Client: The target is a blue (type 1) copper domain-containing protein from an unclassified Acidobacteriota bacterium.

Target sequence: MLRVFLLVSWILYTMASPATSFAGEIQGRVSIIQGLTKERVVLPTYQVRGMSVPAKQEEKTSIDEFSRVAVYLELAAKAPAPEASKATLAQRNQRFEPELLIVPVGTTVSFPNSDPIFHNIFSLSKAKQFDLGYYPAGETRTVKFEKAGIVQVYCHIHTDMNAAIVVAPSAWHAQPGPDGKFVLRDVPGGTQEVVVWHKAAGFIRKKIQVPESGSVEVSFDVPVLEKEGVR

Starting minibinder: MRYRGRSDAQTLRNMDELERRLRAALRALPEGATGEDLVDAQERVEEQLNEDTGDDVEDLLAFFDDVLARDYRRRR

Co-folded model of the target and the binder:
């Protein structure tokens, strides 16, 4: 009798031990402490099949810098493979939309040309190198991203068109809201590395201790400034 | 056309030169280059090409698209 109760108790305890499904929360904030996006001059237009199109896009001084921030966890590479993912990086108004796309490893990204002119898309990034050639309005090309990293994408014709695809190495990623706040939920307890990436400022990394339940706070100033004077 | 002054062949050569210079400039950036460094490199390439060729950017872009559209129609 006593041996049977101990075995049943141990089995029930083991079967209930997915208490490791309880995990911490990271509550974060990103602060943009100086201007990161350059102001651009309004450029002349040119004609394509009777349509007036700008030679370059005007860059607005009130651009939401948080839409240019990616946040993710750098975790050990053994995370379960995500389901096959699809995303879109459109070409419209001579811009990539969005200018920052965050996708998990294994995602196929579609690049529809929604402009009345030819576009090209290429990348020289170590994570993925490709050139899709030139294609007209209404056509779509695709790329599968199988390696984590930052993929910068460009157009040969419109040299001010660029975007970044952040190929996330884990399931934990976010963009800050308009207030700079972000939340990463269901994070495994222990030491984690939070990565903030901004197109103009690069990487900022912090190691934090995530509780097995409850929350931890983290803050990032973007860009990282050299301290005034000698330290 | 009086405001152009180049052939389709010259337009294609200018496109090839732009592509070559842009790829070279992007490859020359150090590891850890920021997105603003990339934009600056692109702007320098475009400015230097326009100086070297004497082309108006608007006319060059219109020519590129027109040449591509004609070539695409021929292949269909």
């Amino acid at each position: 009798m006593l041996r049977v109760f101990l075995l049943v108790s141990w089995i029930l305890y083991t079967m209930a031990s997915p208490a490791t499904s309880f995990a911490g929360e990271i509550q974060g904030r990103v602060s943009i402490i100086q201007g990161l996006t350059k102001e651009r001059v309004v450029l002349p237009t040119y004609q394509v099949r009777g349509m007036s199109v700008p030679a370059k896009q005007e860059e607005k001084t009130s651009i939401d810098e948080f839409s240019r921030v990616a946040v993710y966890l750098e975790l050990a590479a053994k995370a379960p493979a995500p389901e096959a993912s699809k995303a879109t990086l459109a070409q419209r108004n001579q811009r990539f939309e969005p200018e920052l796309l965050i996708v998990p490893v294994g995602t196929t990204v579609s690049f529809p040309n929604s402009d009345p002119i030819f576009h090209n898309i290429f990348s020289l990034s170590k994570a993925k190198q490709f050139d899709l050639g030139y294609y007209p309005a209404g056509e779509t090309r695709t790329v599968k991203f199988e390696k984590a990293g930052i993929v910068q994408v460009y157009c040969h014709i419109h040299t001010d068109m660029n975007a970044a695809i952040v190929v996330a190495p884990s399931a934990w990623h976010a963009q800050p809201g308009p207030d700079g706040k972000f939340v990463l939920r269901d994070v495994p307890g222990g030491t984690q590395e939070v990565v903030v990436w901004h197109k103009a400022a690069g990487f900022i990394r912090k190691k934090i201790q995530v509780p097995e339940s409850g929350s931890v706070e983290v803050s990032f100033d973007v860009p990282v400034l050299e301290k005034e004077g000698v330290r | 056309m009086r405001y152009r002054g180049r052939s389709d062949a010259q337009t294609l050569r200018n496109m090839d030169e732009l592509e070559r210079r842009l790829r070279a400039a992007l490859r020359a950036l150090p590891e850890g280059a920021t997105g603003e460094d990339l934009v600056d490199a692109q702007e320098r390439v475009e400015e230097q090409l326009n100086e070297d060729t004497g082309d108006d950017v608007e006319d060059l872009l219109a020519f590129f698209d027109d040449v591509l559209a004609r070539d695409y129609r021929r292949r269909r």

How does this binder sit?

Consultant: All structures and binding effects here are computed, not measured. On the binder's first helix, Leu22, Arg23 and Leu26 cover a patch formed by target Phe122, Leu124, Tyr154 and His156. Its second helix meets target Tyr154 and Thr159, with salt bridges nearby. Its third runs from target Tyr46 past Ile157 to Phe118.

Client: Do the binder mutations Leu26Phe and Leu68Ile make it stickier?

Consultant: No, it is predicted to be far less sticky. Leu26, on the first helix, touches target Phe122, Leu124 and Tyr154, while Leu68, on the third, touches target Phe118 and Tyr134. The variant has no reliable placement, so the larger ring or the altered branching may fit poorly.

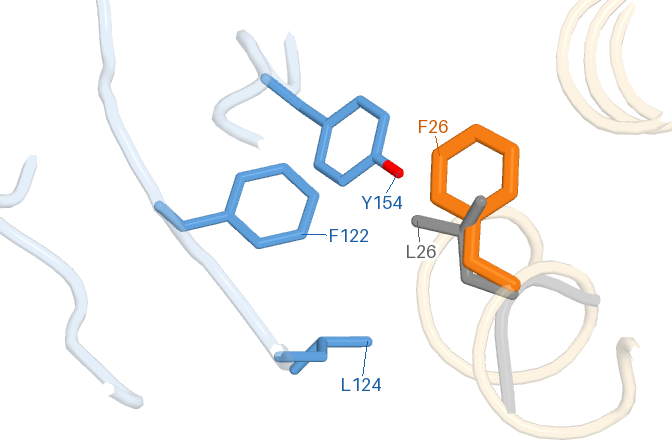
Leu26Phe is overlaid on the earlier pose by target Phe122, Leu124 and Tyr154, with the old side chain gray, the new orange and target residues blue. Dashes in these pictures mark polar contacts in a single prediction; a bond that most other predictions lack is treated as absent in the text.

Client: Which way do Leu61Trp and Tyr72Met shift affinity?

Consultant: Downward; predicted affinity drops steeply. On the third helix, Leu61 rests against target Tyr46, Ala55 and Ile157. Tyr72 lies on target Phe118 and Pro136 and hydrogen-bonds to Glu139. No trustworthy pose emerges. Tryptophan may be too bulky, or the tyrosine ring may be missed.

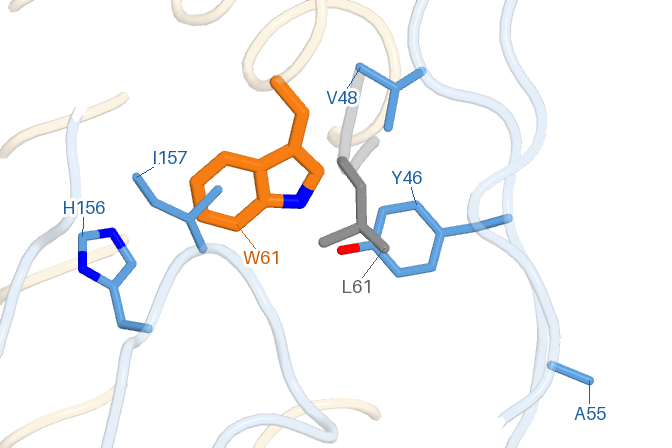
Leu61Trp is shown with target Tyr46, Ala55 and Ile157.

Client: Would Glu58Met and Leu61Ile hurt binding?

Consultant: No, they should help, according to the prediction, and both carry forward. Glu58, on the third helix, lies against target Pro44 and Tyr46, whereas Met58 finds no stable partner here. Ile61 keeps only target Ile157, and the binder's loop residue Glu36 gains contact with target Thr37. These contacts don't explain the improvement.

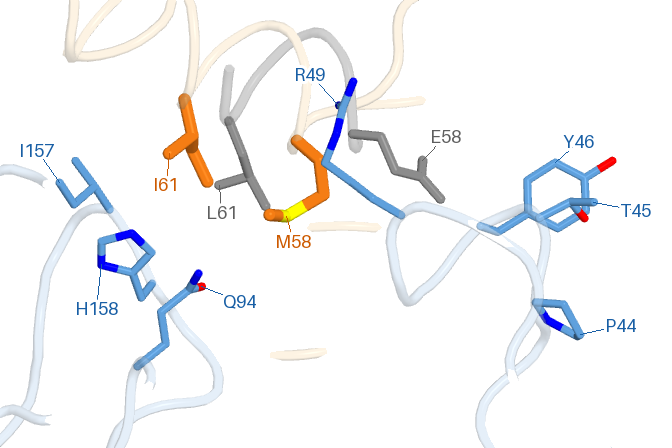
Leu61Ile and Glu58Met are shown with target Pro44, Tyr46 and Ile157.

Client: Do Met15Phe and Glu43Asp favour or disfavour binding?

Consultant: They are predicted to disfavour it, compared with the best design so far. Phe15, on the first helix, touches target Ile157 as methionine does. On the second helix, the shorter Asp43 trades a salt bridge with target Arg40 for one with Lys56. Binder Glu36 gains a hydrogen bond to the backbone of target Lys38, but binder Gly35 loses its backbone bond to target Lys199, which may contribute to the decline.

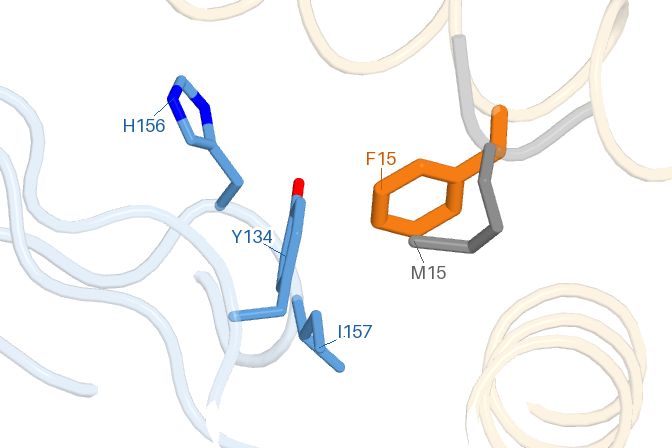
Met15Phe is shown with target Tyr134, His156 and Ile157.

Client: Are Leu38Asp and Asp65Asn an upgrade?

Consultant: Yes, a large predicted upgrade, and both are kept. Leu38, on the second helix, simply leans on target Gln152 and Tyr154. Asp38 still touches that tyrosine, hydrogen-bonds to it and forms a salt bridge with target Lys199, so a carboxylate seems well suited here. On the third helix, neutral Asn65 retains aspartate's contact with target Ile117 and its bond to the Phe118 backbone, and adds packing against Phe118. Binder Asp66 also pairs with target Arg49. The credit belongs to the two mutations together.

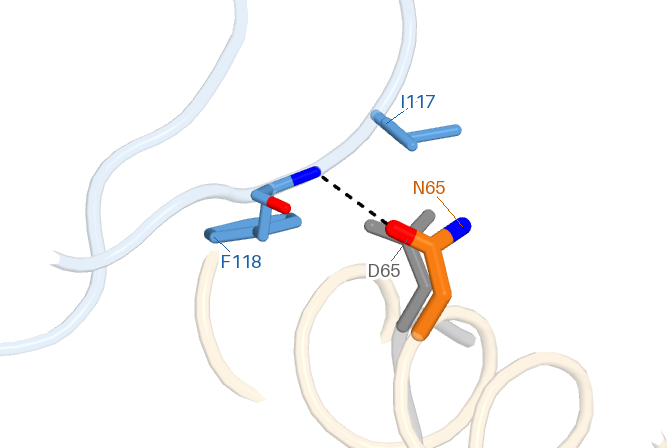
Asp65Asn is shown with target Ile117 and Phe118.

Client: Do Arg23Gln and Leu68Trp make the binder stickier?

Consultant: No, far less sticky in the prediction, with no dependable pose. Arg23 lies across target Phe122 and Leu124, pairs with Asp131 and hydrogen-bonds to His156. Glutamine may cover that patch less well, or tryptophan may crowd target Phe118 and Tyr134, where Leu68 sits.

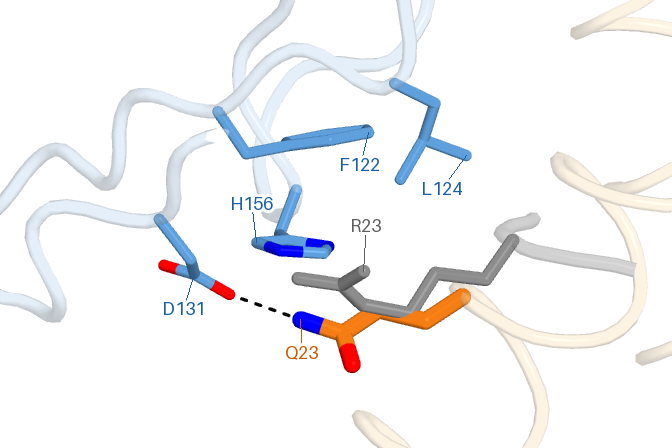
Arg23Gln is shown with target Phe122, Leu124, Asp131 and His156.

Client: Where do Leu26Phe and Ala69Thr send affinity?

Consultant: Sharply downward, the prediction says. Leu26 contacts target Phe122 and Tyr154, while Ala69, on the third helix, only grazes target Phe118. The variant finds no convincing position. Phe26 has now fared badly with different companions, which suggests the ring is too large, though it never appears alone.

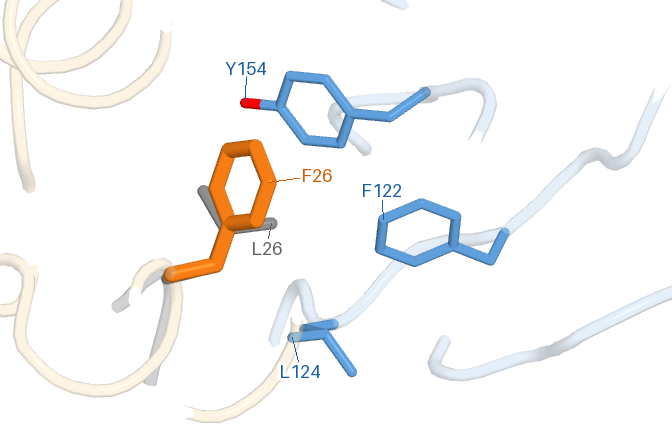
Leu26Phe is shown with target Phe122, Leu124 and Tyr154.

Client: Would Leu26Met and Glu43Leu hurt?

Consultant: Yes, they're predicted to hurt badly. Met26 keeps target Phe122 and Tyr154 and adds Leu124. Leu43 touches target Arg40 but cannot form glutamate's salt bridge. Elsewhere, binder Asp38 loses its pairing with target Lys199, and binder Glu36 and Gln42 lose hydrogen bonds to the target backbone. The polar losses plausibly outweigh the extra packing.

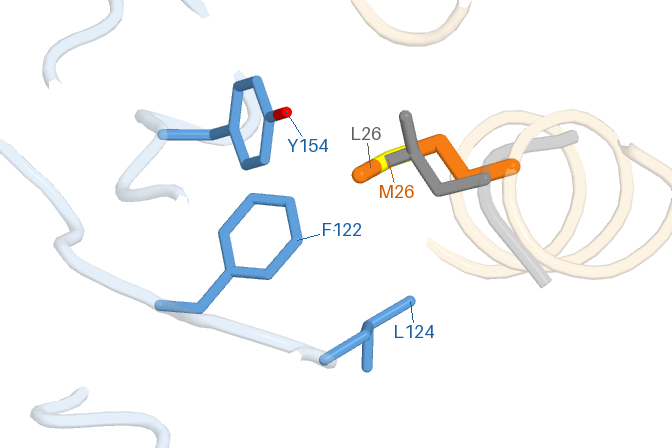
Leu26Met is shown with target Phe122, Leu124 and Tyr154.

Client: How do Arg23His and Gln42Met bear on binding?

Consultant: They favour it in the prediction, and both join the best design so far. His23 gives up the salt bridge to target Asp131 but keeps Phe122, Leu124 and the hydrogen bond to His156, now packing against that ring too. On the second helix, Met42 stays against target Tyr154 and Thr159, without glutamine's hydrogen bonds to the Thr159 backbone and Asn162. Close packing may matter more than those polar links, although neither mutation is isolated.

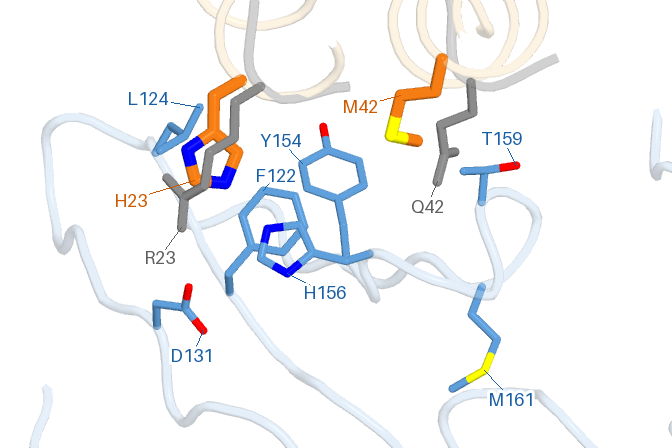
Arg23His and Gln42Met are shown with target Phe122, Leu124, Tyr154, His156 and Thr159.

Client: Are Leu18Phe and Asn65Lys an upgrade?

Consultant: No, a large predicted downgrade, with no credible pose. Leu18, on the first helix, just brushes target His156, and Asn65 nestles against target Val48 and Ile117. A long, positive lysine may not suit those nonpolar neighbours, or Phe18 may lack room.

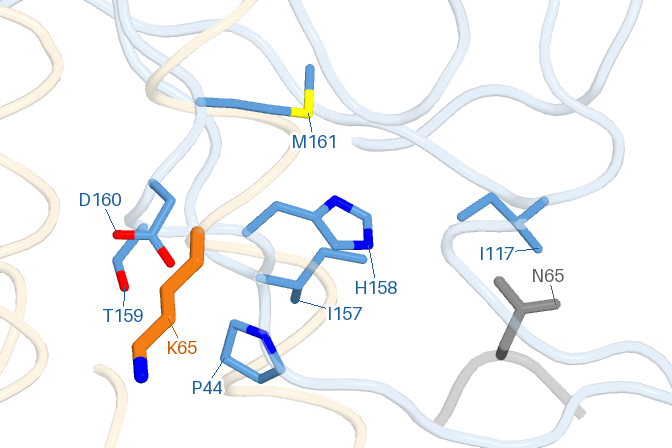
Asn65Lys is overlaid on the earlier pose near target Pro44, Ile117 and Ile157.

Client: Is the binder stickier with Glu43Leu and Leu68Phe?

Consultant: No, it is predicted to be less sticky. Phe68 keeps leucine's partners, target Phe118 and Tyr134, while Leu43 again reduces the salt bridge with target Arg40 to simple contact. Binder Glu36 gains contacts, but binder Leu26 leaves target Tyr154 and binder Asp38 loses target Lys199. Both Leu43 variants lose the same salt bridges, a plausible shared cause.

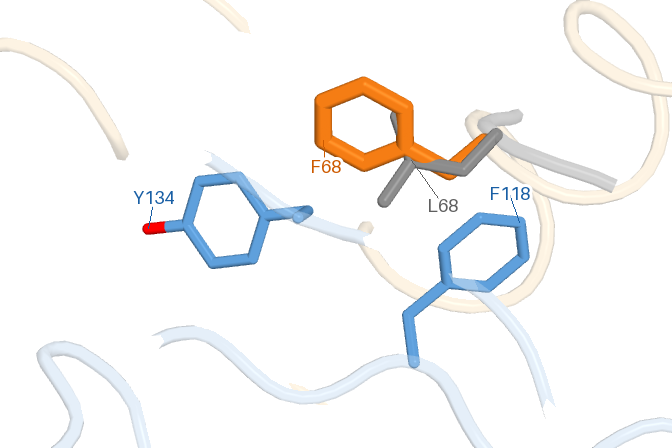
Leu68Phe is shown with target Phe118 and Tyr134.

Client: In which direction do Met15Leu and Leu68Met move affinity?

Consultant: Downward; predicted affinity drops. Position 15 switches from target Ile157 to Tyr134, and Met68 keeps target Phe118 and Tyr134. Binder Asp40 even gains a salt bridge with target Lys38, so the contacts offer no clear explanation.

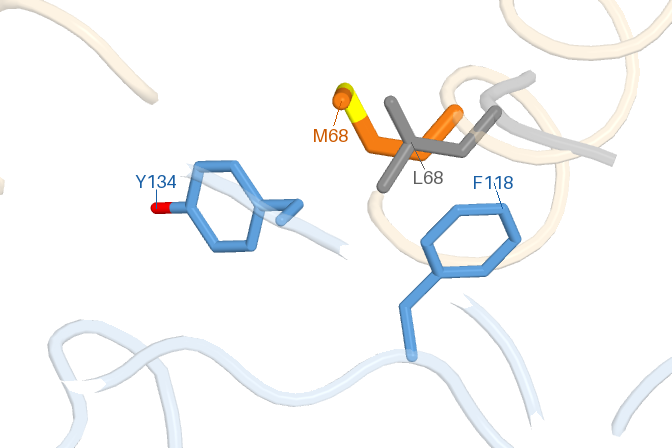
Leu68Met is shown with target Phe118 and Tyr134.

Client: Would Val39Gln and Phe64Ile do harm?

Consultant: Yes, they're expected to hurt binding. Val39, on the second helix, only skims the target, whereas Gln39 presses against target Arg40 and Asn162. On the third helix, Phe64 spans target Tyr134 and Ile157, but Ile64 reaches only Ile157. Despite gains at binder Met15 and Glu36, binder Glu19 loses packing on target Tyr134, Leu26 on target Tyr154, and Asp38 loses its bridge to target Lys199. The disturbance seems to spread across the interface.

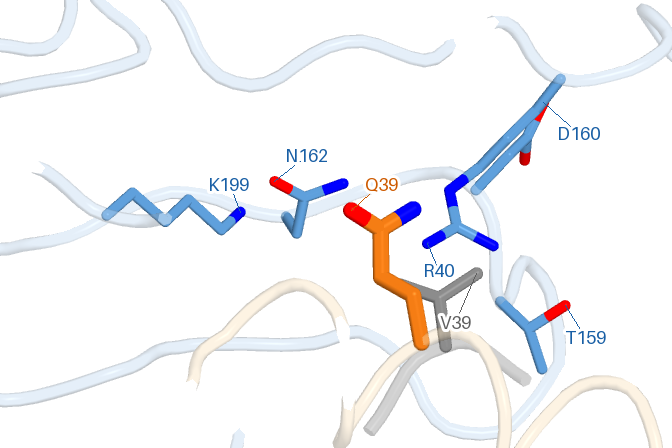
Val39Gln is shown with target Arg40, Asn162 and Lys199.

Client: Do Ala62Ser and Tyr72Phe favour or disfavour binding?

Consultant: They do neither in the prediction, so the best design so far stands. Ser62, on the third helix, keeps alanine's contact with target Tyr46 and adds a hydrogen bond to the Gln47 backbone. Phe72 stays on target Phe118 and Pro136 and also touches Glu139. Tyrosine's hydroxyl looks dispensable, unless the two mutations offset each other.

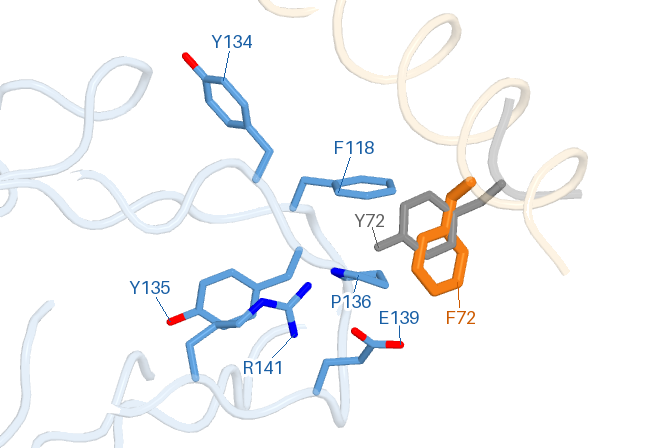
Tyr72Phe is shown with target Phe118, Pro136 and Glu139.

Client: Are Glu36Tyr and Tyr72Ile an upgrade?

Consultant: No, a large predicted downgrade, and the pose is unresolved. Glu36, in the loop, lightly touches target Thr37, Lys38 and Arg40, a positive area that may prefer an acid. Ile72 removes the ring that lies on target Phe118 and Pro136. Methionine and isoleucine at 72 both accompany steep losses while phenylalanine doesn't, hinting that an aromatic ring matters.

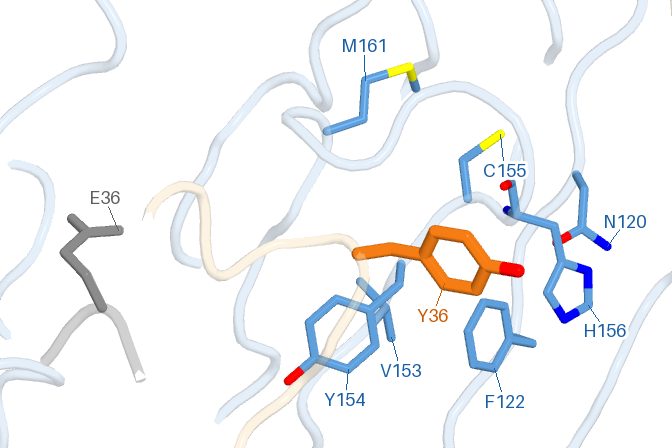
Glu36Tyr is overlaid on the earlier pose, with target Phe122, Tyr154 and His156 drawn.

Client: Which design is best overall?

Consultant: The one carrying Arg23His, Leu38Asp, Gln42Met, Glu58Met, Leu61Ile and Asp65Asn. It is predicted to bind far better than the start, with a confidently modelled interface in which Met58 does rest on target Pro44 and Tyr46.

Final sequence: MRYRGRSDAQTLRNMDELERRLHAALRALPEGATGEDDVDAMERVEEQLNEDTGDDVMDLIAFFNDVLARDYRRRR

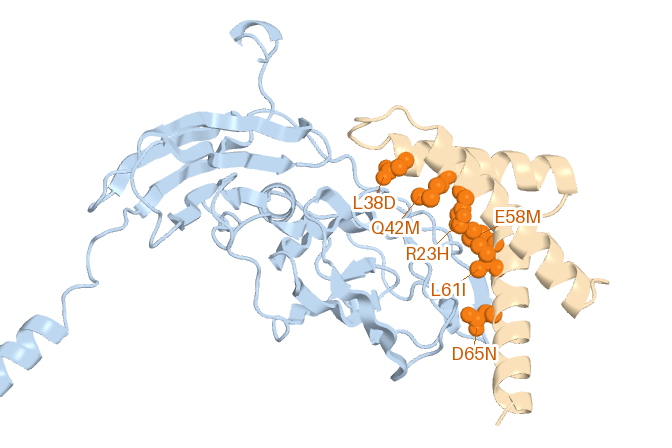
The final complex shows the target in pale blue, the binder in pale orange and the side chains that differ from the start as orange spheres.

Client: So what does this target want from a binder?

Consultant: The predictions favour close packing beside well-placed acids, though paired mutations leave each preference an inference. Binder His23 and Leu26 cover the patch around target Phe122 and Leu124, and Met42 lies on target Tyr154 and Thr159. Binder Asp38 and Glu43 supply negative charges for target Lys199 and Arg40.

Along the binder's third helix, the predictions favour compact Ile61 and aromatic Phe64 against target Ile157, neutral Asn65 by target Ile117, and Leu68 plus an aromatic residue at 72 against target Phe118. They argue against bulky rings at binder positions 26, 61 and 68, lysine at 65, and shortening or removing the acid at 43. Added contacts alone are a poor guide, since several variants gain some and are still predicted to bind more weakly.